The target was a DUF3568 domain-containing protein from Flavobacteriaceae.

Target sequence: MMVAVSCSTTNSIVPSKYETVSSTTIDNDEYSSIYQILKSNFDDFPEKSNRKINYEKHNEDYSFQIRLKKNHFKMKYSSDKGYNDKINSIKSKIENIVK

Starting nanobody, numbered sequentially along the chain: QVQLQESGGGLVQPGGSLRLSCAASGSISSDNIMGWYRQTPGNQRELVATISHRGNTYYADSLKGRFTISRENAENTVYLQMNSLKPEDTAIYYCKYIDLEGEDSVIRYWGQGTQVTVSS

Backbone model:
């Protein structure tokens, strides 16, 4: 997947081999469903205290970032090793919620 | 298939309390979200509260502190304790069940609704 071409054209950071970016507007029902999915799948996912959540998980296999706001959801994934099965399942469920 | 049976609605005076129940039956999944939504005539259903099978709760901002969602997994039942009720809480309250057990699937079920009327 050649997603990272939008990062730079001249002084580029080398893009990862496997990237996914999702960004969409959401309503309150979608926010709640996304929150519940993420909280159930990551033990360290923040408690909702102010409705804005930034979550990151970085390891040797991949980088995963979530921004969850009252009216917006963004997810970024990158890896040089492949698409992680757990992350893909979470992504697919969230896509079903927001479609 | 999941079937939802709501109960506990009724007429109550301002400041009063009600407890709604929603029992889920059928093909109950081990990974699900249950919740309460409400609807007034001419408006879209709005979120009230959700609870995951693990007990994680979520409340709409305007209702936090007055309403409490809970669940009893042994009976697949979700509850909404509504305290300090106001006339603006008058609505049809719907139970929702979201099945997340499949690796890539999301299946939604709705109850038939139960009327809550807050009037002096």
């Amino acid at each position: 997947m050649m997603v990272a071409v939008s990062c730079s054209t001249t002084n580029s950071i080398v893009p990862s081999k496997y990237e996914t970016v999702s960004s969409t507007t959401i309503d309150n029902d979608e926010y709640s469903s996304i929150y519940q999915i993420l909280k159930s799948n990551f033990d360290d996912f923040p408690e909702k205290s102010n409705r804005k959540i930034n979550y990151e998980k970085h390891n040797e296999d991949y980088s995963f970032q979530i921004r969850l706001k009252k009216n917006h959801f963004k997810m970024k994934y990158s890896s040089d090793k492949g698409y992680n099965d757990k992350i893909n399942s979470i992504k697919s469920k969230i896509e079903n919620i927001v479609k | 298939q999941v079937q939802l049976q709501e109960s506990g609605g009724g007429l109550v005076q301002p400041g009063g309390s009600l407890r709604l129940s929603c029992a889920a039956s059928g093909s109950i999944s081990s990974d699900n979200i249950m919740g309460w939504y409400r609807q007034t005539p001419g408006n879209q259903r709005e979120l009230v509260a959700t609870i995951s099978h693990r007990g994680n709760t979520y409340y709409a901002d305007s209702l936090k502190g007055r309403f409490t969602i809970s669940r009893e997994n042994a009976e697949n039942t979700v509850y909404l304790q509504m305290n300090s009720l106001k006339p603006e809480d008058t609505a049809i309250y719907y139970c929702k069940y979201i099945d997340l057990e499949g690796e890539d699937s999301v299946i939604r079920y709705w109850g038939q609704g139960t009327q809550v009327t807050v009037s002096s």

Nothing here was measured: every structure and every effect on binding is a computed prediction.

The first mutant, N56F+I98F+D104E, was predicted to weaken binding. In CDR2, Phe56 kept the asparagine's contacts with target Gln36 and Lys39. In CDR3, Phe98 reached target Ile97, whereas Ile98 had only grazed Ser33. Glu104 stayed against target Ser92 but lost its backbone hydrogen bond to Asn96. That loss may have mattered, although the mutations were not separated. The starting design remained the parent, the best design so far.

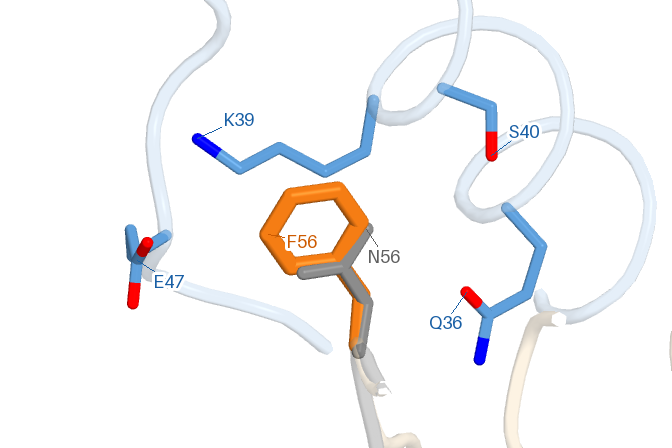
N56F near target Gln36, Lys39 and Ser40, with the old side chain gray, the new one orange and target residues blue. These views use one predicted model apiece and draw its polar contacts as dashes; only those that persist from model to model count as bonds in the text.

I33Y, in CDR1, was expected to hurt badly. The binder's Ile33 had rested against Gln36 on a target helix, and with tyrosine no reliable complex emerged. The site probably lacked room for a large ring.

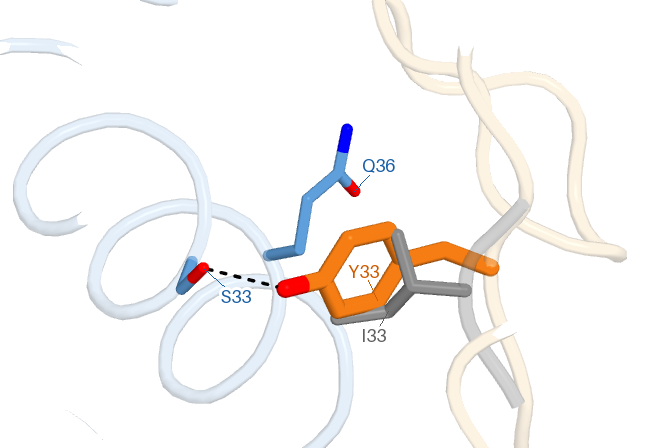
I33Y beside target Ser33 and Gln36.

For R54T+Y58G+V106S, the prediction was much weaker binding. In CDR2, Arg54 had engaged target Ser40 and Asp43, while Tyr58 had lain across Tyr31, Ser32, Tyr35 and Lys48 and hydrogen-bonded to Arg51. In CDR3, Val106 had covered target Lys93 and Asn96. The mutant could not be placed convincingly, plausibly because so much packing surface had been removed at once.

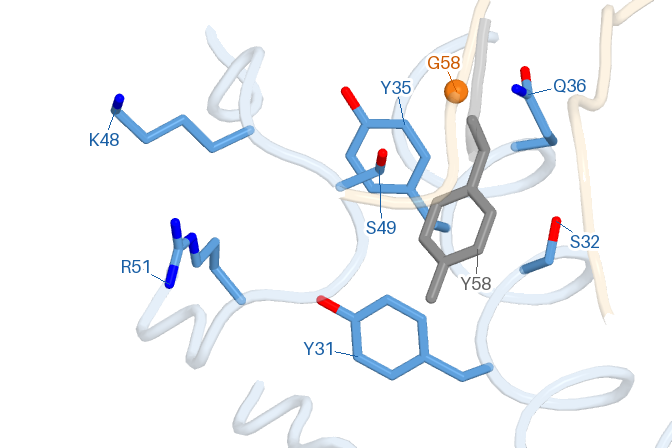
Y58G with target Tyr31, Ser32, Tyr35, Lys48 and Arg51.

V106Y alone left predicted binding about the same. The tyrosine lay on target Lys93 and Asn96 as valine had, so this position apparently had room to spare. Binder Ile33 gained contact with target Ser33, while binder Leu100 and Arg108 lost hydrogen bonds to Lys93 and Asn96, respectively. The parent was kept.

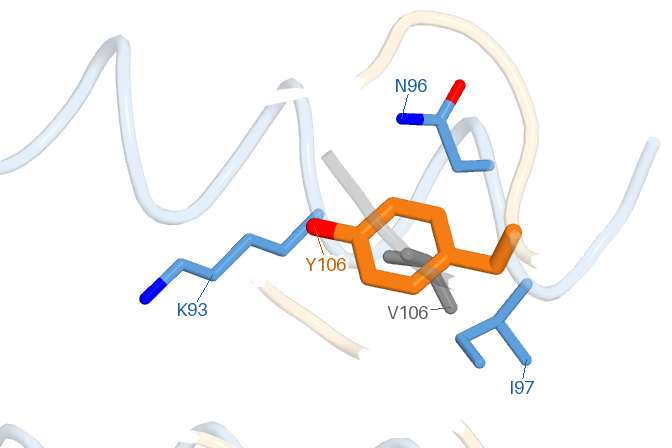
V106Y with target Lys93, Asn96 and Ile97.

I98L+D104Y+S105G, all in CDR3, was expected neither to help nor to hurt. Leu98 reached target Ile97, Tyr104 gave up the aspartate's hold on Ser92 and Asn96, and binder position 105 stayed marginal. New hydrophobic packing may have offset the lost contacts.

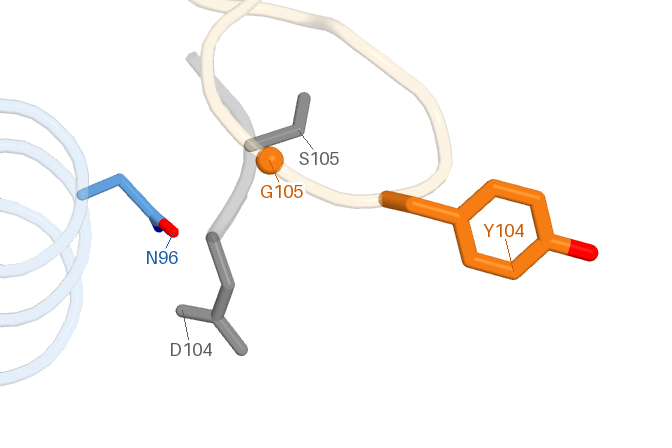
D104Y+S105G near target Asn96, with the old binder superimposed on the new pose.

L100M was predicted to weaken binding sharply. Leu100 of CDR3 had bridged target helices, its side chain on Ile37 and its backbone hydrogen-bonded to Lys93. Methionine yielded no trustworthy pose. Though also hydrophobic, it is unbranched and flexible, which suggested that shape mattered here.

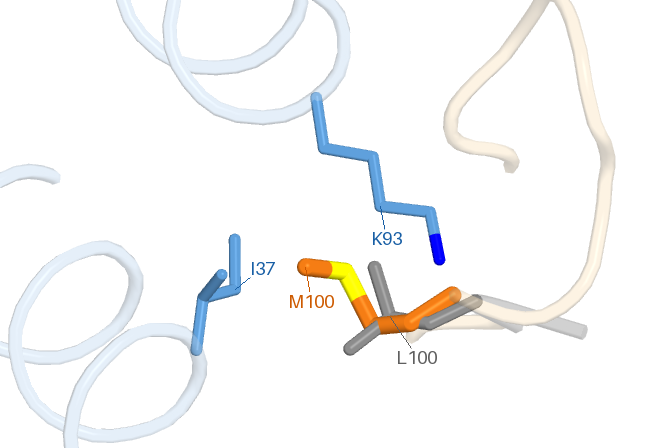
L100M with target Ile37 and Lys93, the mutant overlaid on the parent's pose.

With R54T+I98L+D104S, predicted binding hardly moved. Thr54 lost the arginine's hydrogen bond to target Ser40 and its salt bridge to Asp43, Leu98 again met Ile97, and Ser104 only brushed the target. The binder's Arg54 thus looked dispensable, at least in this combination.

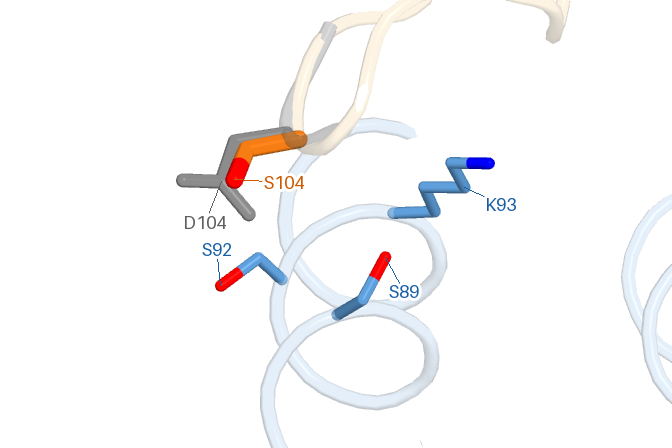
D104S with target Ser89, Ser92 and Lys93.

D104G on its own was predicted to strengthen binding. Glycine gave up packing against target Ser92, but its backbone kept the hydrogen bond to Asn96 and added another to Ser89, against which the binder's Glu103 now settled. Lacking a side chain, glycine may have let the loop bend closer to the helix. This mutant became the parent.

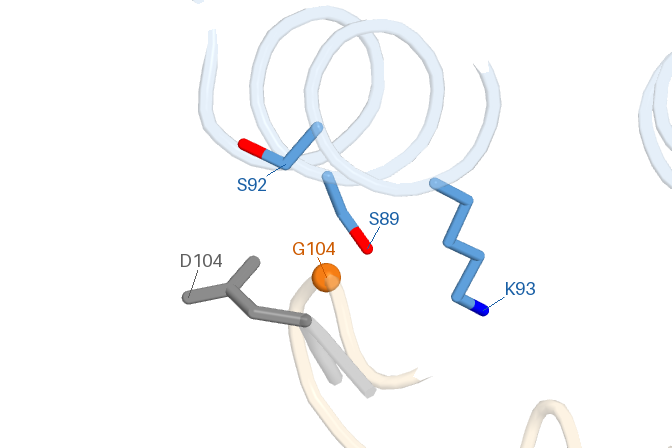
D104G with target Ser89, Ser92 and Lys93.

Next, D31I+R54T+G104S was expected to hurt considerably. Ile31 removed the salt bridge that Asp31 of CDR1 made with target Lys93 in this parent. Thr54 let go of target Ser40, and Ser104 bonded to Asn96 but no longer to Ser89. Since threonine at 54 had been tolerated before, the lost charge pair and the lost glycine were likelier causes.

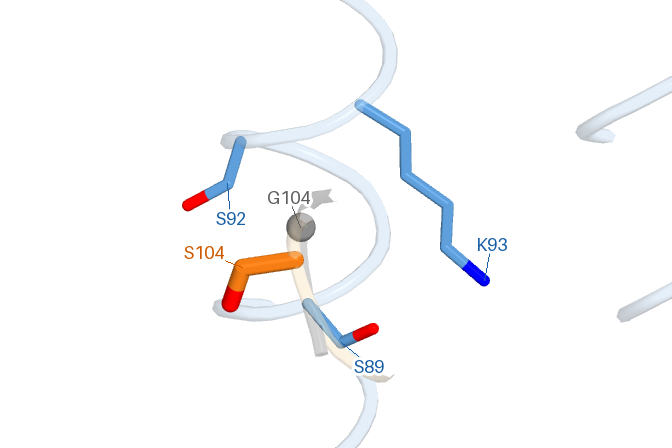
G104S with target Ser89, Ser92 and Lys93.

Y58N+K96Q+E103R brought a steep fall in predicted binding, and no dependable pose. It removed the binder's ring from target Tyr31, Ser32 and Lys48, neutralized the CDR3 lysine that paired with Asp29, and reversed the charge beside Ser89. Any of these could have contributed.

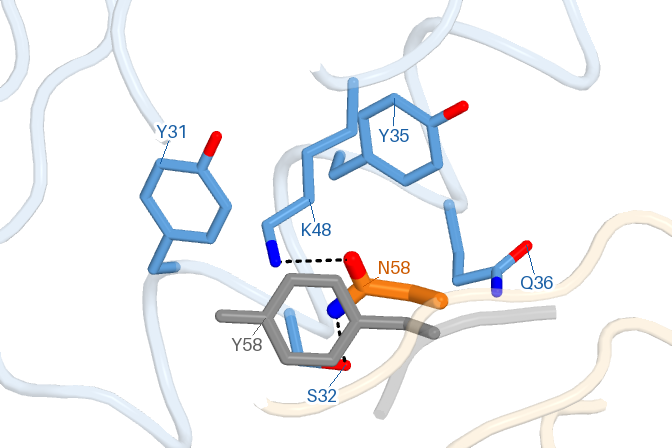
Y58N with target Tyr31, Ser32, Tyr35 and Lys48.

S105R was predicted to make little difference. Arginine, like serine, merely skimmed target Lys93, so its charge apparently found no partner. Binder Glu103 and Gly104 lost their contacts with target Ser89 without evident cost, suggesting that those contacts alone did not explain the benefit of glycine.

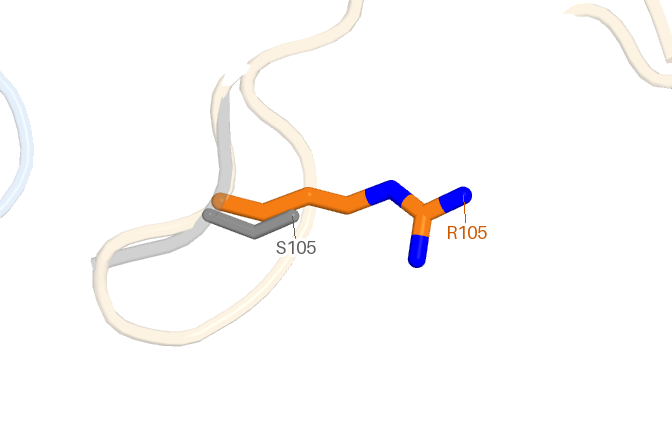
S105R, with no target residue near enough to show.

Binding was predicted to weaken with N56G+Y58F+G104S. Gly56 kept the backbone bond to target Gln36 but had no side chain to lay on Lys39. Phe58 stayed on target Tyr31 and Ser32, trading Lys48 for Ser49 and Asn50. Ser104 lost the bonds to target Ser89 and Asn96, and binder Arg108 lost its bond to Ile97. The cost may have been shared among them.

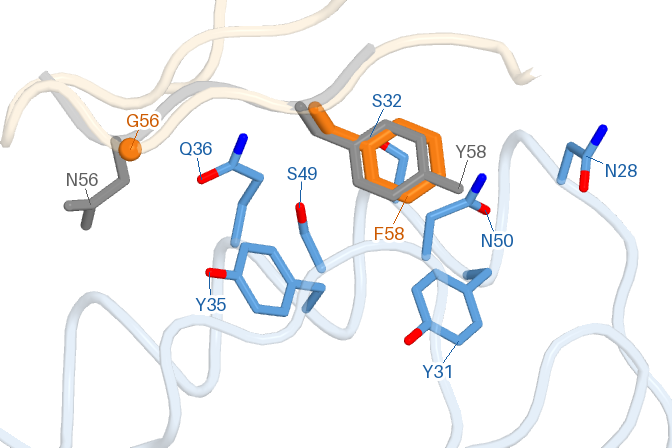
Y58F+N56G with target Tyr31, Ser32, Gln36, Ser49 and Asn50.

Y58L+E103Q+G104Q came out roughly level with the parent in predicted binding. Leu58 covered target Tyr31, Ser32 and Tyr35, so a sizeable aliphatic side chain could apparently stand in for the ring. Gln103 made a backbone bond to target Ser89, and Gln104 leaned on Ser92 in place of glycine's hydrogen bonds. Binder Asp31 lost its salt bridge to Lys93, so that pairing did not seem essential.

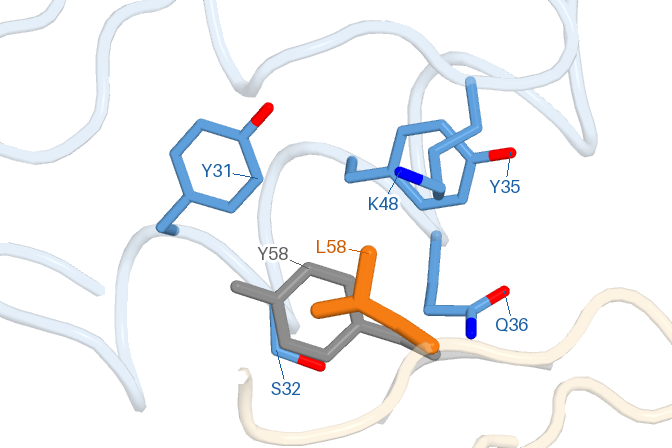
Y58L with target Tyr31, Ser32, Tyr35 and Lys48.

G102S was not expected to change binding appreciably. Gly102, in CDR3, had only brushed target Ser89 and Lys93, and serine made no lasting contact. The loop lost its hold on target Ser89 while binder Leu100 gained packing on Lys93, perhaps an even trade.

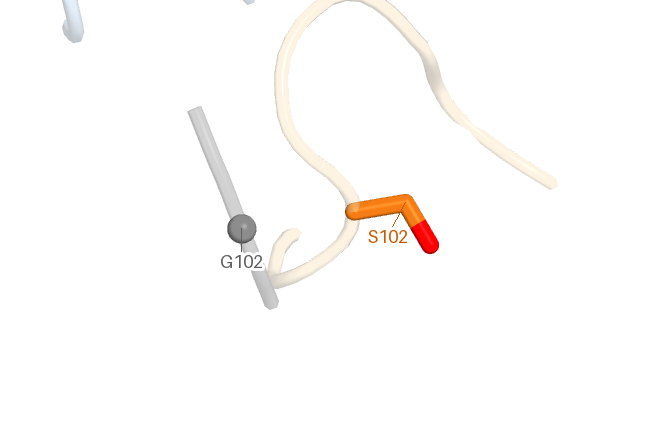
G102S, with the old binder superimposed on the new pose and no target residue in range.

L100Y was expected to hurt. Tyrosine preserved the leucine's contacts with target Ile37 and Lys93, added packing on Lys93 and hydrogen-bonded to Ser40. These contacts did not explain the decline, but as with methionine, leucine's compact branched shape may simply have fitted better.

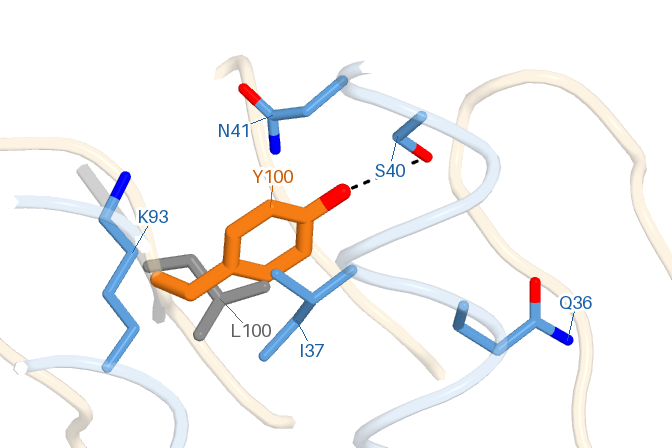
L100Y with target Ile37, Ser40 and Lys93.

The mutant R54V+E101L+S105R was predicted to strengthen binding. Val54 only grazed target Ser40, which arginine had hydrogen-bonded. Leu101 in CDR3, like the glutamate, made no persistent contact, and Arg105 skimmed target Asn96. Elsewhere, binder Thr50 and Ser52 gained contacts with target Gln36, hinting that CDR2 sat more snugly. S105R had been neutral alone, and no single mutation could be credited. All three were carried into the new parent.

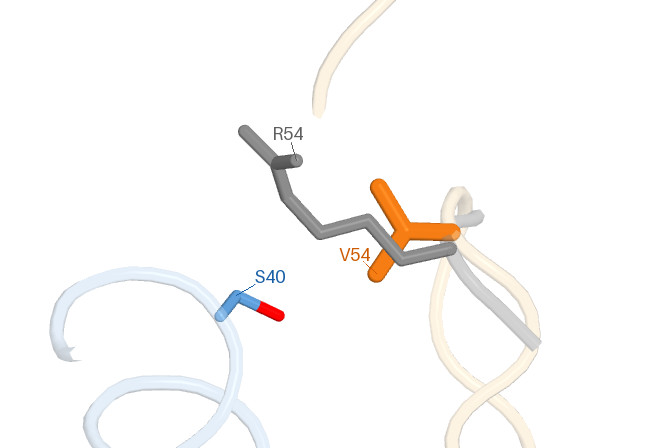
R54V beside target Ser40.

S52T+L101P+R105Q was predicted to weaken binding greatly. Thr52 in CDR2 touched target Gln36 as serine had, and binder positions 101 and 105 stayed largely clear of the target. However, the binder's Leu100 came off target Ile37. A rigid proline next door may have distorted the loop, though it was not tested alone.

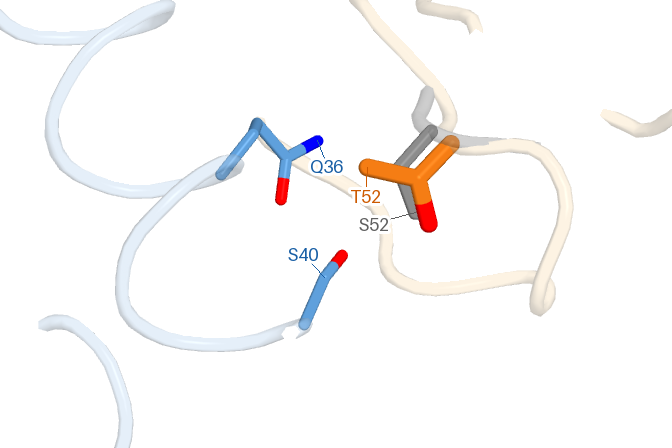
S52T with target Gln36 and Ser40.

E103D, which shortened a CDR3 side chain while keeping its charge, was expected to help. Neither glutamate nor aspartate touched the target consistently, and framework Asp61 lost its packing on target Arg51, so the contacts offered no explanation. This mutant became the parent.

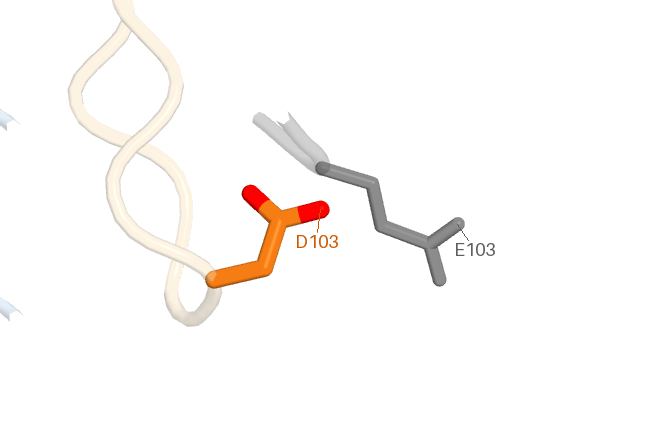
E103D, with the old binder superimposed on the new pose and no target residue nearby.

With I33V+Y58R+G102D, predicted binding became far weaker, and no credible pose was found. Valine trimmed the side chain lying on target Ser33 and Gln36, arginine put a positive charge near Lys48 and Arg51, and aspartate replaced a flexible glycine near Ser89. Repulsion at binder position 58 was one plausible cause.

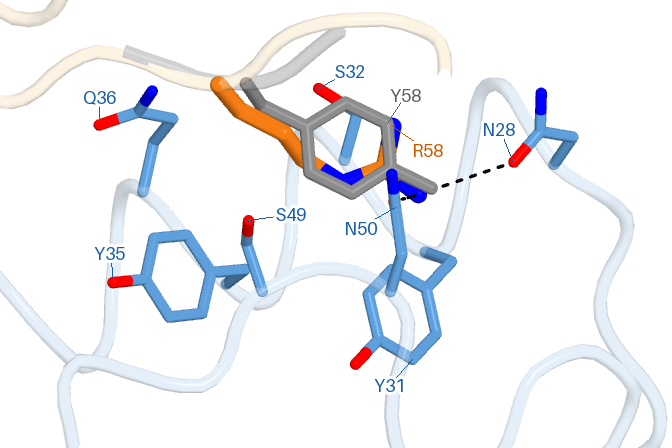
Y58R with target Tyr31, Ser32, Tyr35 and Gln36.

The best design overall was therefore the E103D mutant, carrying R54V+E101L+E103D+G104D's replacement, D104G, and S105R relative to the start. It had a confidently modelled interface and was predicted to bind far more strongly than the starting nanobody.

Final sequence: QVQLQESGGGLVQPGGSLRLSCAASGSISSDNIMGWYRQTPGNQRELVATISHVGNTYYADSLKGRFTISRENAENTVYLQMNSLKPEDTAIYYCKYIDLLGDGRVIRYWGQGTQVTVSS

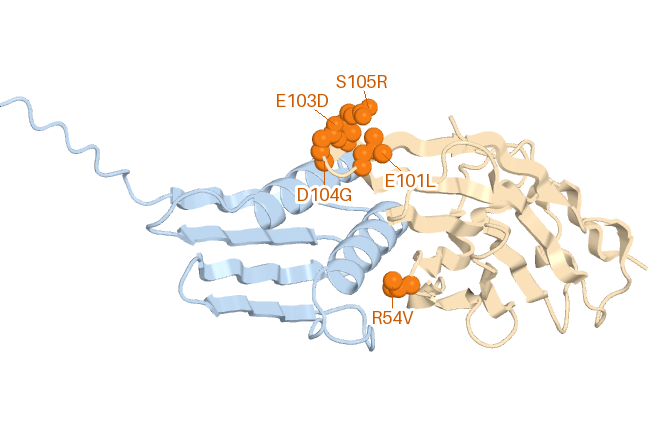
The final complex, with the target pale blue, the binder pale orange and the mutated side chains as orange spheres.

Taken together, the predictions favored a binder that spanned the target's helices around Gln36 and Lys93. On the Gln36 side, they favored Ile33 over a bulky ring, with Thr50, Ser52 and Asn56 also meeting that target glutamine. Binder position 58 suited a large, mostly hydrophobic side chain over target Tyr31, Ser32 and Tyr35: tyrosine was retained and leucine tolerated. Binder Tyr37 and Lys96 engaged target Asp29, though neither was tested alone.

On the Lys93 side, the predictions favored leucine at binder position 100, against target Ile37 and Lys93, and glycine at 104, with its backbone bonded to Asn96. Valine or tyrosine at 106 could cover target Lys93 and Asn96. The binder's Arg108 bonded to the backbone of target Asn96 and Ile97, and its Asp31 paired with Lys93. At the edges, aspartate was preferred to glutamate at 103, and Arg54 was not needed.

The predictions argued against tyrosine at binder position 33 and methionine or tyrosine at 100. Less firmly, because the mutations came in groups, they disfavored glycine, asparagine or arginine at 58, proline at 101, and removing the charge of Lys96. Extra contacts alone did not ensure better predicted binding; the gains came from changes around a core that stayed intact.